Engineer: The target is large ribosomal subunit protein bL25 from the Patescibacteria group, possibly just one domain of it. The site spans strands and loops, and the binder is a helical minibinder of 93 residues.

Target sequence: MTYTVTVEKRTQGGSKACRAFRAQGKMPAVVYGPNNEAETILLNTKEFEKIWSEAGESTVLTLSGLDKKVSVLIQDVAHDPLYGTPTHADFYAIQADTVVDVEVPLEFVGVSPAEKGLGGTLIKVMFTLPIKALPKDLPSEVLVDISSLVTFEDQLQVKDIKLPQGVVADAEPEEVVALVQAPREEEESEVSGDVASVEVEKKGKEEESASDNK

Starting binder: SRREREEYLEGLFRELLAEAQDFADNIHEYRGYPAEYVYDIADYFYRRLRVAVETVLKMENRFGEFFDKLNDYYNIVRRLFYKYLRKLRREAQ

Folding the sequences together gives this model.
Amino acid sequence: MTYTVTVEKRTQGGSKACRAFRAQGKMPAVVYGPNNEAETILLNTKEFEKIWSEAGESTVLTLSGLDKKVSVLIQDVAHDPLYGTPTHADFYAIQADTVVDVEVPLEFVGVSPAEKGLGGTLIKVMFTLPIKALPKDLPSEVLVDISSLVTFEDQLQVKDIKLPQGVVADAEPEEVVALVQAPREEEESEVSGDVASVEVEKKGKEEESASDNK
Amino acid sequence: SRREREEYLEGLFRELLAEAQDFADNIHEYRGYPAEYVYDIADYFYRRLRVAVETVLKMENRFGEFFDKLNDYYNIVRRLFYKYLRKLRREAQ
Repeated sequence: MTYTVTVEKRTQGGSKACRAFRAQGKMPAVVYGPNNEAETILLNTKEFEKIWSEAGESTVLTLSGLDKKVSVLIQDVAHDPLYGTPTHADFYAIQADTVVDVEVPLEFVGVSPAEKGLGGTLIKVMFTLPIKALPKDLPSEVLVDISSLVTFEDQLQVKDIKLPQGVVADAEPEEVVALVQAPREEEESEVSGDVASVEVEKKGKEEESASDNK
Repeated sequence: SRREREEYLEGLFRELLAEAQDFADNIHEYRGYPAEYVYDIADYFYRRLRVAVETVLKMENRFGEFFDKLNDYYNIVRRLFYKYLRKLRREAQ
């Protein structure tokens, strides 16, 4: 998803000027970065609030309304403590040739034999993955194929995730991403190691089945 | 016994969760603190919550609601850890 925010330059700063801007529905902000001098700007508060609520903190925005369009990351957002509305933002200007650090959501795809075939429950341990990539290579999500989760002993780790070209994970490779948890009945069958079994199944069902079927 | 050991570990993890929850829910109280200070706290809880989650997943008694809350705060603290790690990386440049 590509987000564009219309901004305007400002020359006035300080608390009095910024309160006046906010009264007009404009939020003061600053854009800075390695090859950009800090630039003070204004943007529409409601427009930014909408985009920020949809995109989250790690999304690249395009600022328009300056001499040229600038791609930025949201670095910090100050909020009104009573109303929760944004009052100020810091943006970090990024370059097309500069690697950035972002967190992207994980999307779990495929069919796990342990879940569908053995009746387990998929447990998602991680919901996002920190990555490093060039802006052109940033994915909106990272797909995690759960088909490798065949047994309840299998774990999907960060190192097992297939990343798009140009994307590098910035997390511990052995960190657990997902697994399939065994059903509760299987946990309760610790007693029945040598009765491998129909009796475990019938123990829970047998209280009902013995009553119902006989 | 294994069951007694798992009950002991659950008690420790419930104390850990309570402390991590207090840190995360009150993160705004650390406004103005050096980023390195907050990073160290987030790192401490992140590492311990990760071990706790992985340990609970292997337990036989299955802590349904407890595991859900533990995993939720593991992810919240994990996000805080990376937020402050990025802050430190920028400040070092």

Analyst: Every structure and binding effect here is computed from modelled interfaces rather than measured. The binder's third helix runs along the target from Ile123 to Pro130 and reaches Asp101 and Asp170, while its second helix meets the target's Glu175 and Leu179. Each swap goes into the template, meaning the best design so far.

Engineer: Binder Arg78, in the third helix, hydrogen-bonds to target Thr128 and forms a salt bridge with Glu175. What does R78F do?

Analyst: Predicted affinity falls sharply, and no reliable pose emerges. A phenyl ring offers neither charge nor hydrogen bonds, which probably explains the loss.

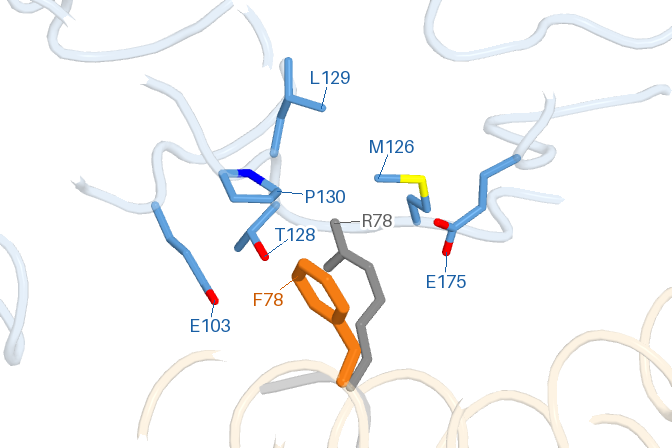
R78F is shown near target Thr128 and Glu175, with the old side chain gray, the new one orange and target residues blue. Throughout, dashed lines are the polar contacts of just the one model drawn; the text counts only contacts that most of the models share.

Engineer: What about K58R? That second-helix lysine has no stable contact with the target.

Analyst: It is predicted to be very harmful. The binder's placement becomes uncertain even though the charge is kept, and the contacts don't explain why.

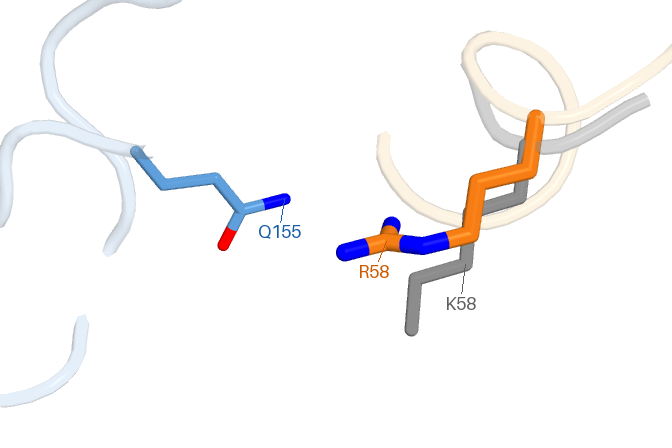
K58R is shown with target Gln155.

Engineer: How does R78N fare, replacing the same arginine that holds target Thr128 and Glu175?

Analyst: Predicted affinity drops steeply, with no dependable pose. Asparagine can hydrogen-bond but is short and neutral, so both swaps here suggest a need for arginine's reach and charge.

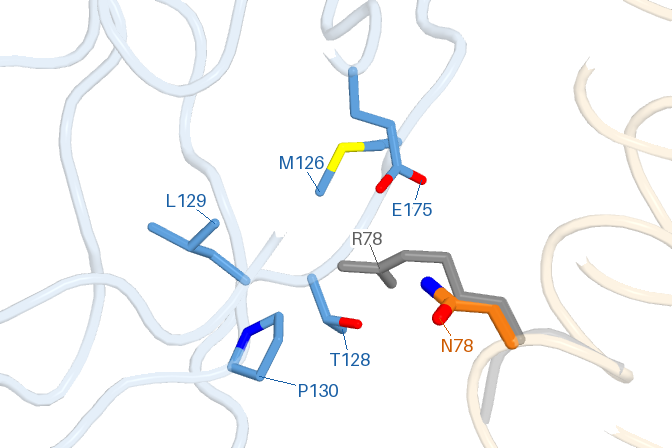
R78N is shown near target Thr128 and Glu175.

Engineer: And E4A, at a first-helix glutamate with no lasting target contact?

Analyst: This swap is predicted to be helpful, and the design becomes the template. The pose shifts, but alanine has no lasting contact either, so the gain has no direct explanation at the interface.

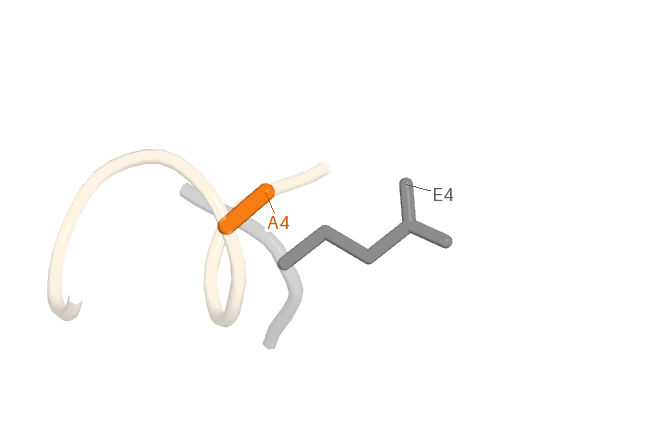
E4A is shown with no target residue close enough to draw.

Engineer: Binder Arg89, late in the third helix, pairs with target Asp101 and Asp170 but lies near the positive Lys132. What happens with R89Q?

Analyst: Predicted affinity falls a long way, and the pose is uncertain. The salt bridges likely outweigh any repulsion from that lysine.

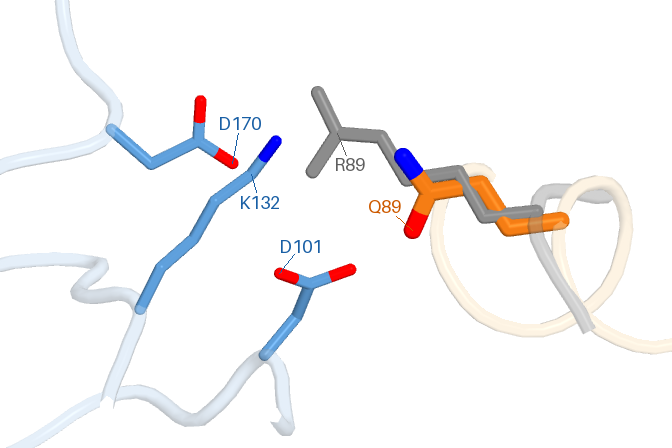
R89Q is shown with target Asp101, Lys132 and Asp170.

Engineer: R62W changes a binder loop arginine that rests against target Gln181. How does it do?

Analyst: It is predicted to be strongly harmful. No convincing pose forms, perhaps because the broad, rigid indole cannot fit there.

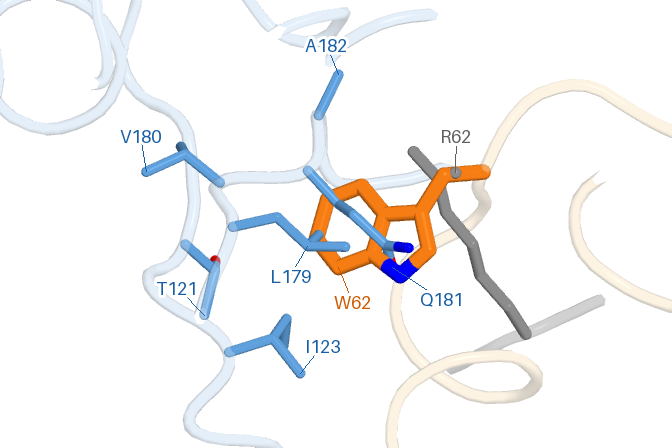
R62W is shown near target Ile123, Leu179 and Gln181.

Engineer: In the template, the binder's second-helix Arg50 forms salt bridges with target Glu172 and Glu175. What does R50Y bring?

Analyst: A large fall in predicted affinity, without a trustworthy pose. Tyrosine presumably cannot replace a positive charge beside this acidic loop.

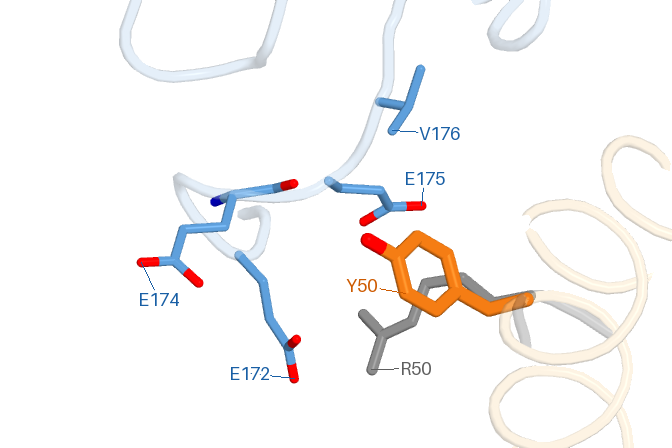
R50Y is shown with target Glu172, Glu174 and Glu175.

Engineer: Phe63, in the binder's loop, lies against target Gln181. What about F63L?

Analyst: That is predicted to be very harmful, leaving the binding position unresolved. Leucine is also hydrophobic, so the ring's size or shape may matter in this template.

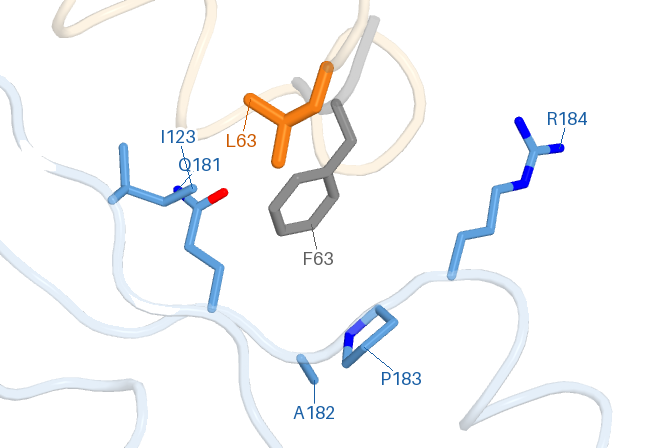
F63L is shown near target Gln181 and Arg184.

Engineer: And R86I, where the third-helix arginine leans on target Asp101?

Analyst: Predicted affinity falls heavily, with no clear pose. A short, nonpolar side chain probably suits this acidic neighbor poorly.

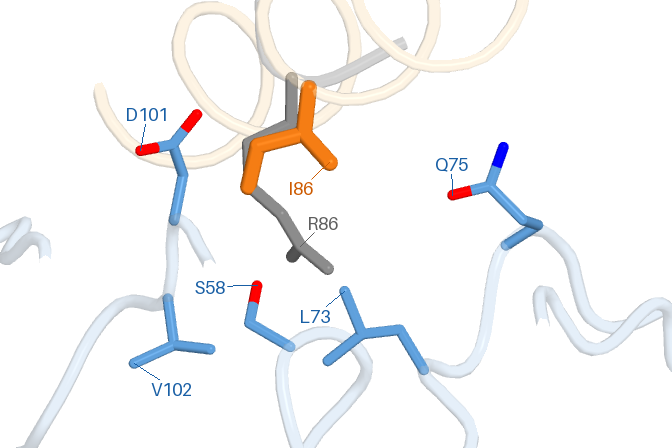
R86I is shown near target Gln75, Asp101 and Val102.

Engineer: Binder Asn75, in the third helix, hydrogen-bonds to the backbone of target Val125 and Phe127 and nestles against Phe127. What does N75Q do?

Analyst: It is predicted to be harmful, though less severely. Glutamine keeps those contacts, but the pose shifts and binder Arg50 loses its salt bridge to target Glu175. The extra methylene may displace the helix.

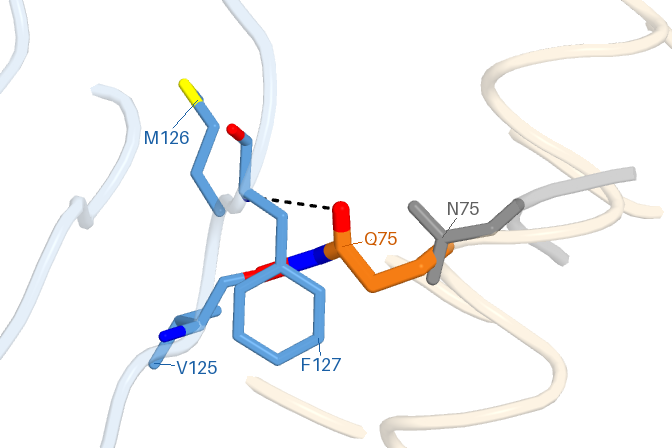
N75Q is shown with target Val125, Met126 and Phe127.

Engineer: How about F63E, at the loop phenylalanine that touches target Gln181?

Analyst: Predicted affinity falls sharply, and no pose is dependable. As with leucine, losing the ring's packing seems costly in this template.

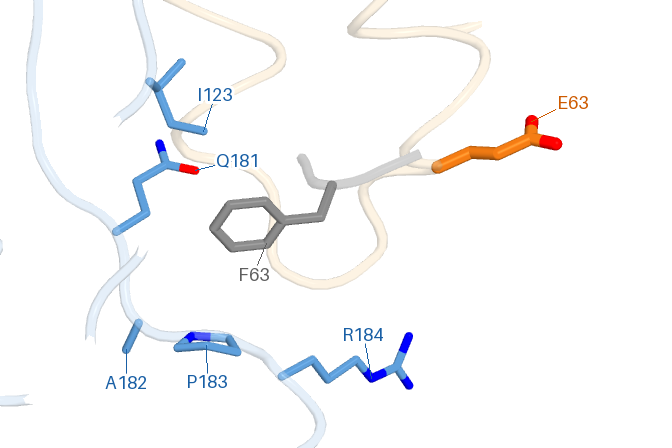
F63E is shown near target Gln181 and Arg184.

Engineer: What does R62I do to the design, replacing the loop arginine against target Gln181?

Analyst: Predicted affinity rises, so the template now carries E4A/R62I. Isoleucine still touches Gln181, and its backbone hydrogen-bonds to target Arg184. In the shifted pose, binder Arg78 and Arg86 gain salt bridges to target Glu103, and binder Arg79 meets target Thr128. A compact side chain may let the loop settle where tryptophan cannot. Binder Arg50 loses its bridge to target Glu175 here too, so that loss alone probably doesn't explain N75Q.

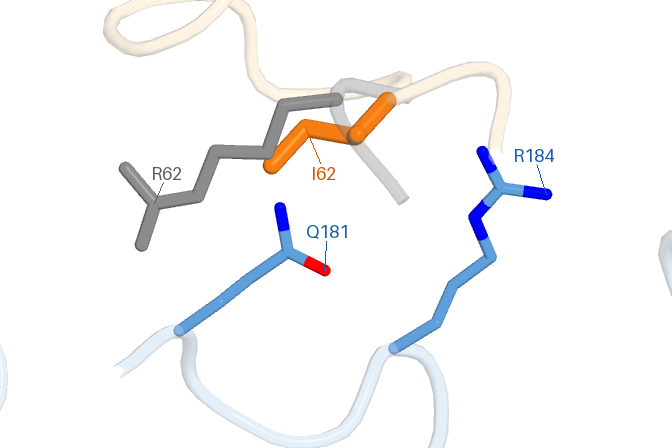
R62I is shown with target Gln181 and Arg184.

Engineer: A35Y alters a second-helix alanine with no regular target partner. What follows?

Analyst: The swap is predicted to be very harmful. Tyrosine finds no partner either, yet the pose moves, and binder Arg78 and Arg79 lose their respective contacts with target Glu103 and Thr128. The bulk may disturb the binder's own helix packing.

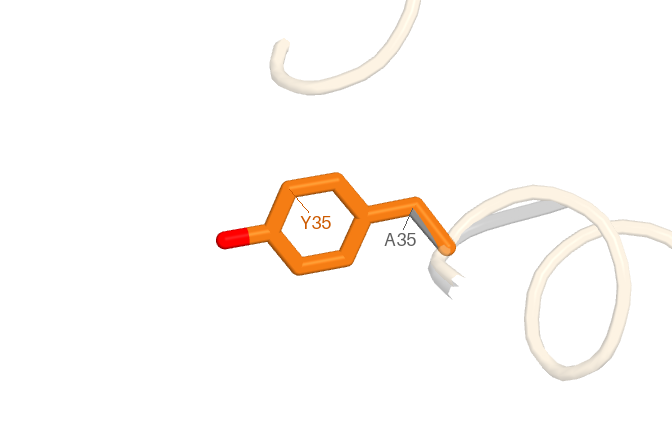
A35Y is shown with no target residue near enough to draw.

Engineer: And G64V, at a third-helix glycine without a persistent target contact?

Analyst: Predicted affinity drops greatly. Valine adds no stable contact, the pose shifts, and the same Arg78 and Arg79 contacts disappear, along with binder Leu57's packing against target Leu179. A branched side chain might distort the turn into this helix.

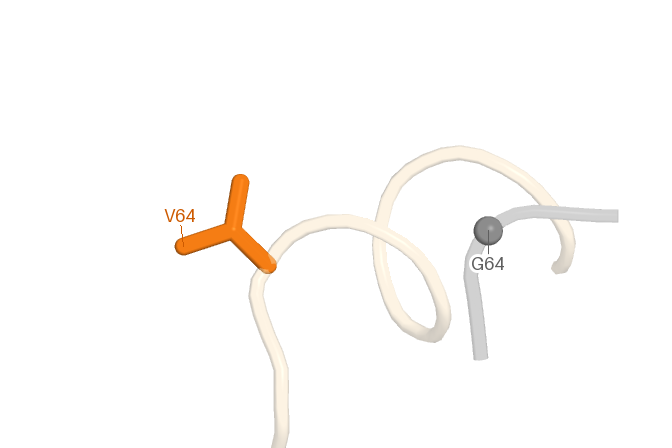
G64V is shown with no target residue within drawing range.

Engineer: Binder Phe63 now only grazes target Arg184. What does F63D do?

Analyst: It is predicted to be harmless but brings no clear gain, so the template stays. Aspartate makes no stable target contact, and binder Arg90 loses its hydrogen bond to target Gln75. The ring probably matters less now that it no longer rests on Gln181, although the template and the substitute both differ from the earlier swaps here.

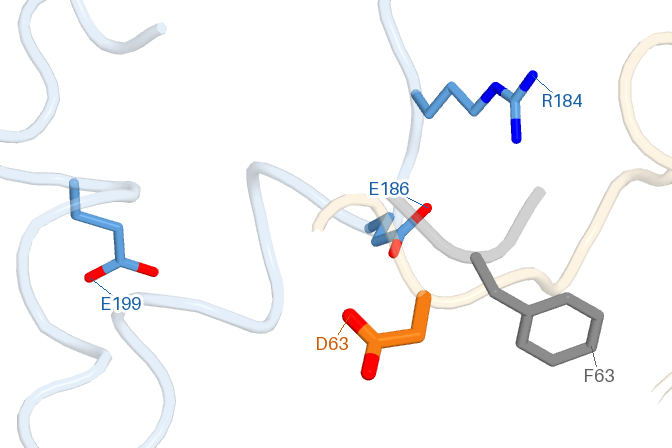
F63D is shown with target Arg184, Glu186 and Glu199.

Engineer: Which design is best overall?

Analyst: E4A/R62I, with predicted affinity far above the start and a confidently modelled interface. Its sequence is: SRRAREEYLEGLFRELLAEAQDFADNIHEYRGYPAEYVYDIADYFYRRLRVAVETVLKMENIFGEFFDKLNDYYNIVRRLFYKYLRKLRREAQ

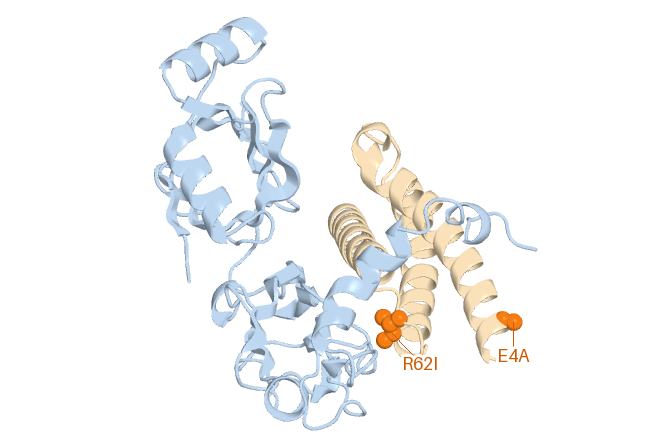
The whole complex shows the target in pale blue and the binder in pale orange, with the E4A/R62I side chains as orange spheres.

Engineer: So what does this target want from a binder?

Analyst: The predictions favor long, positive side chains facing its acidic patches: binder Arg50 at target Glu172, Arg78 at Glu103 and Glu175, Arg86 at Asp101 and Glu103, and Arg89 at Asp101 and Asp170. They also favor a short amide at binder position 75 to bond with the target's backbone, and a compact hydrophobic residue at 62 against target Gln181.

Binder Leu57, Phe67 and Tyr82 cover target Leu179, Ile123 and Pro130, respectively. Binder Tyr46 and Tyr74 hydrogen-bond to target Glu175, and binder Asn71 to the target's backbone, though no swap tests these supporting positions.

The predictions argue against neutralizing those four arginines, lengthening residue 75, or placing tryptophan at 62, and they favor keeping Phe63 while it rests on target Gln181. Binder positions without direct contacts matter too: alanine is favored at 4, while tyrosine at 35, arginine at 58 and valine at 64 are disfavored.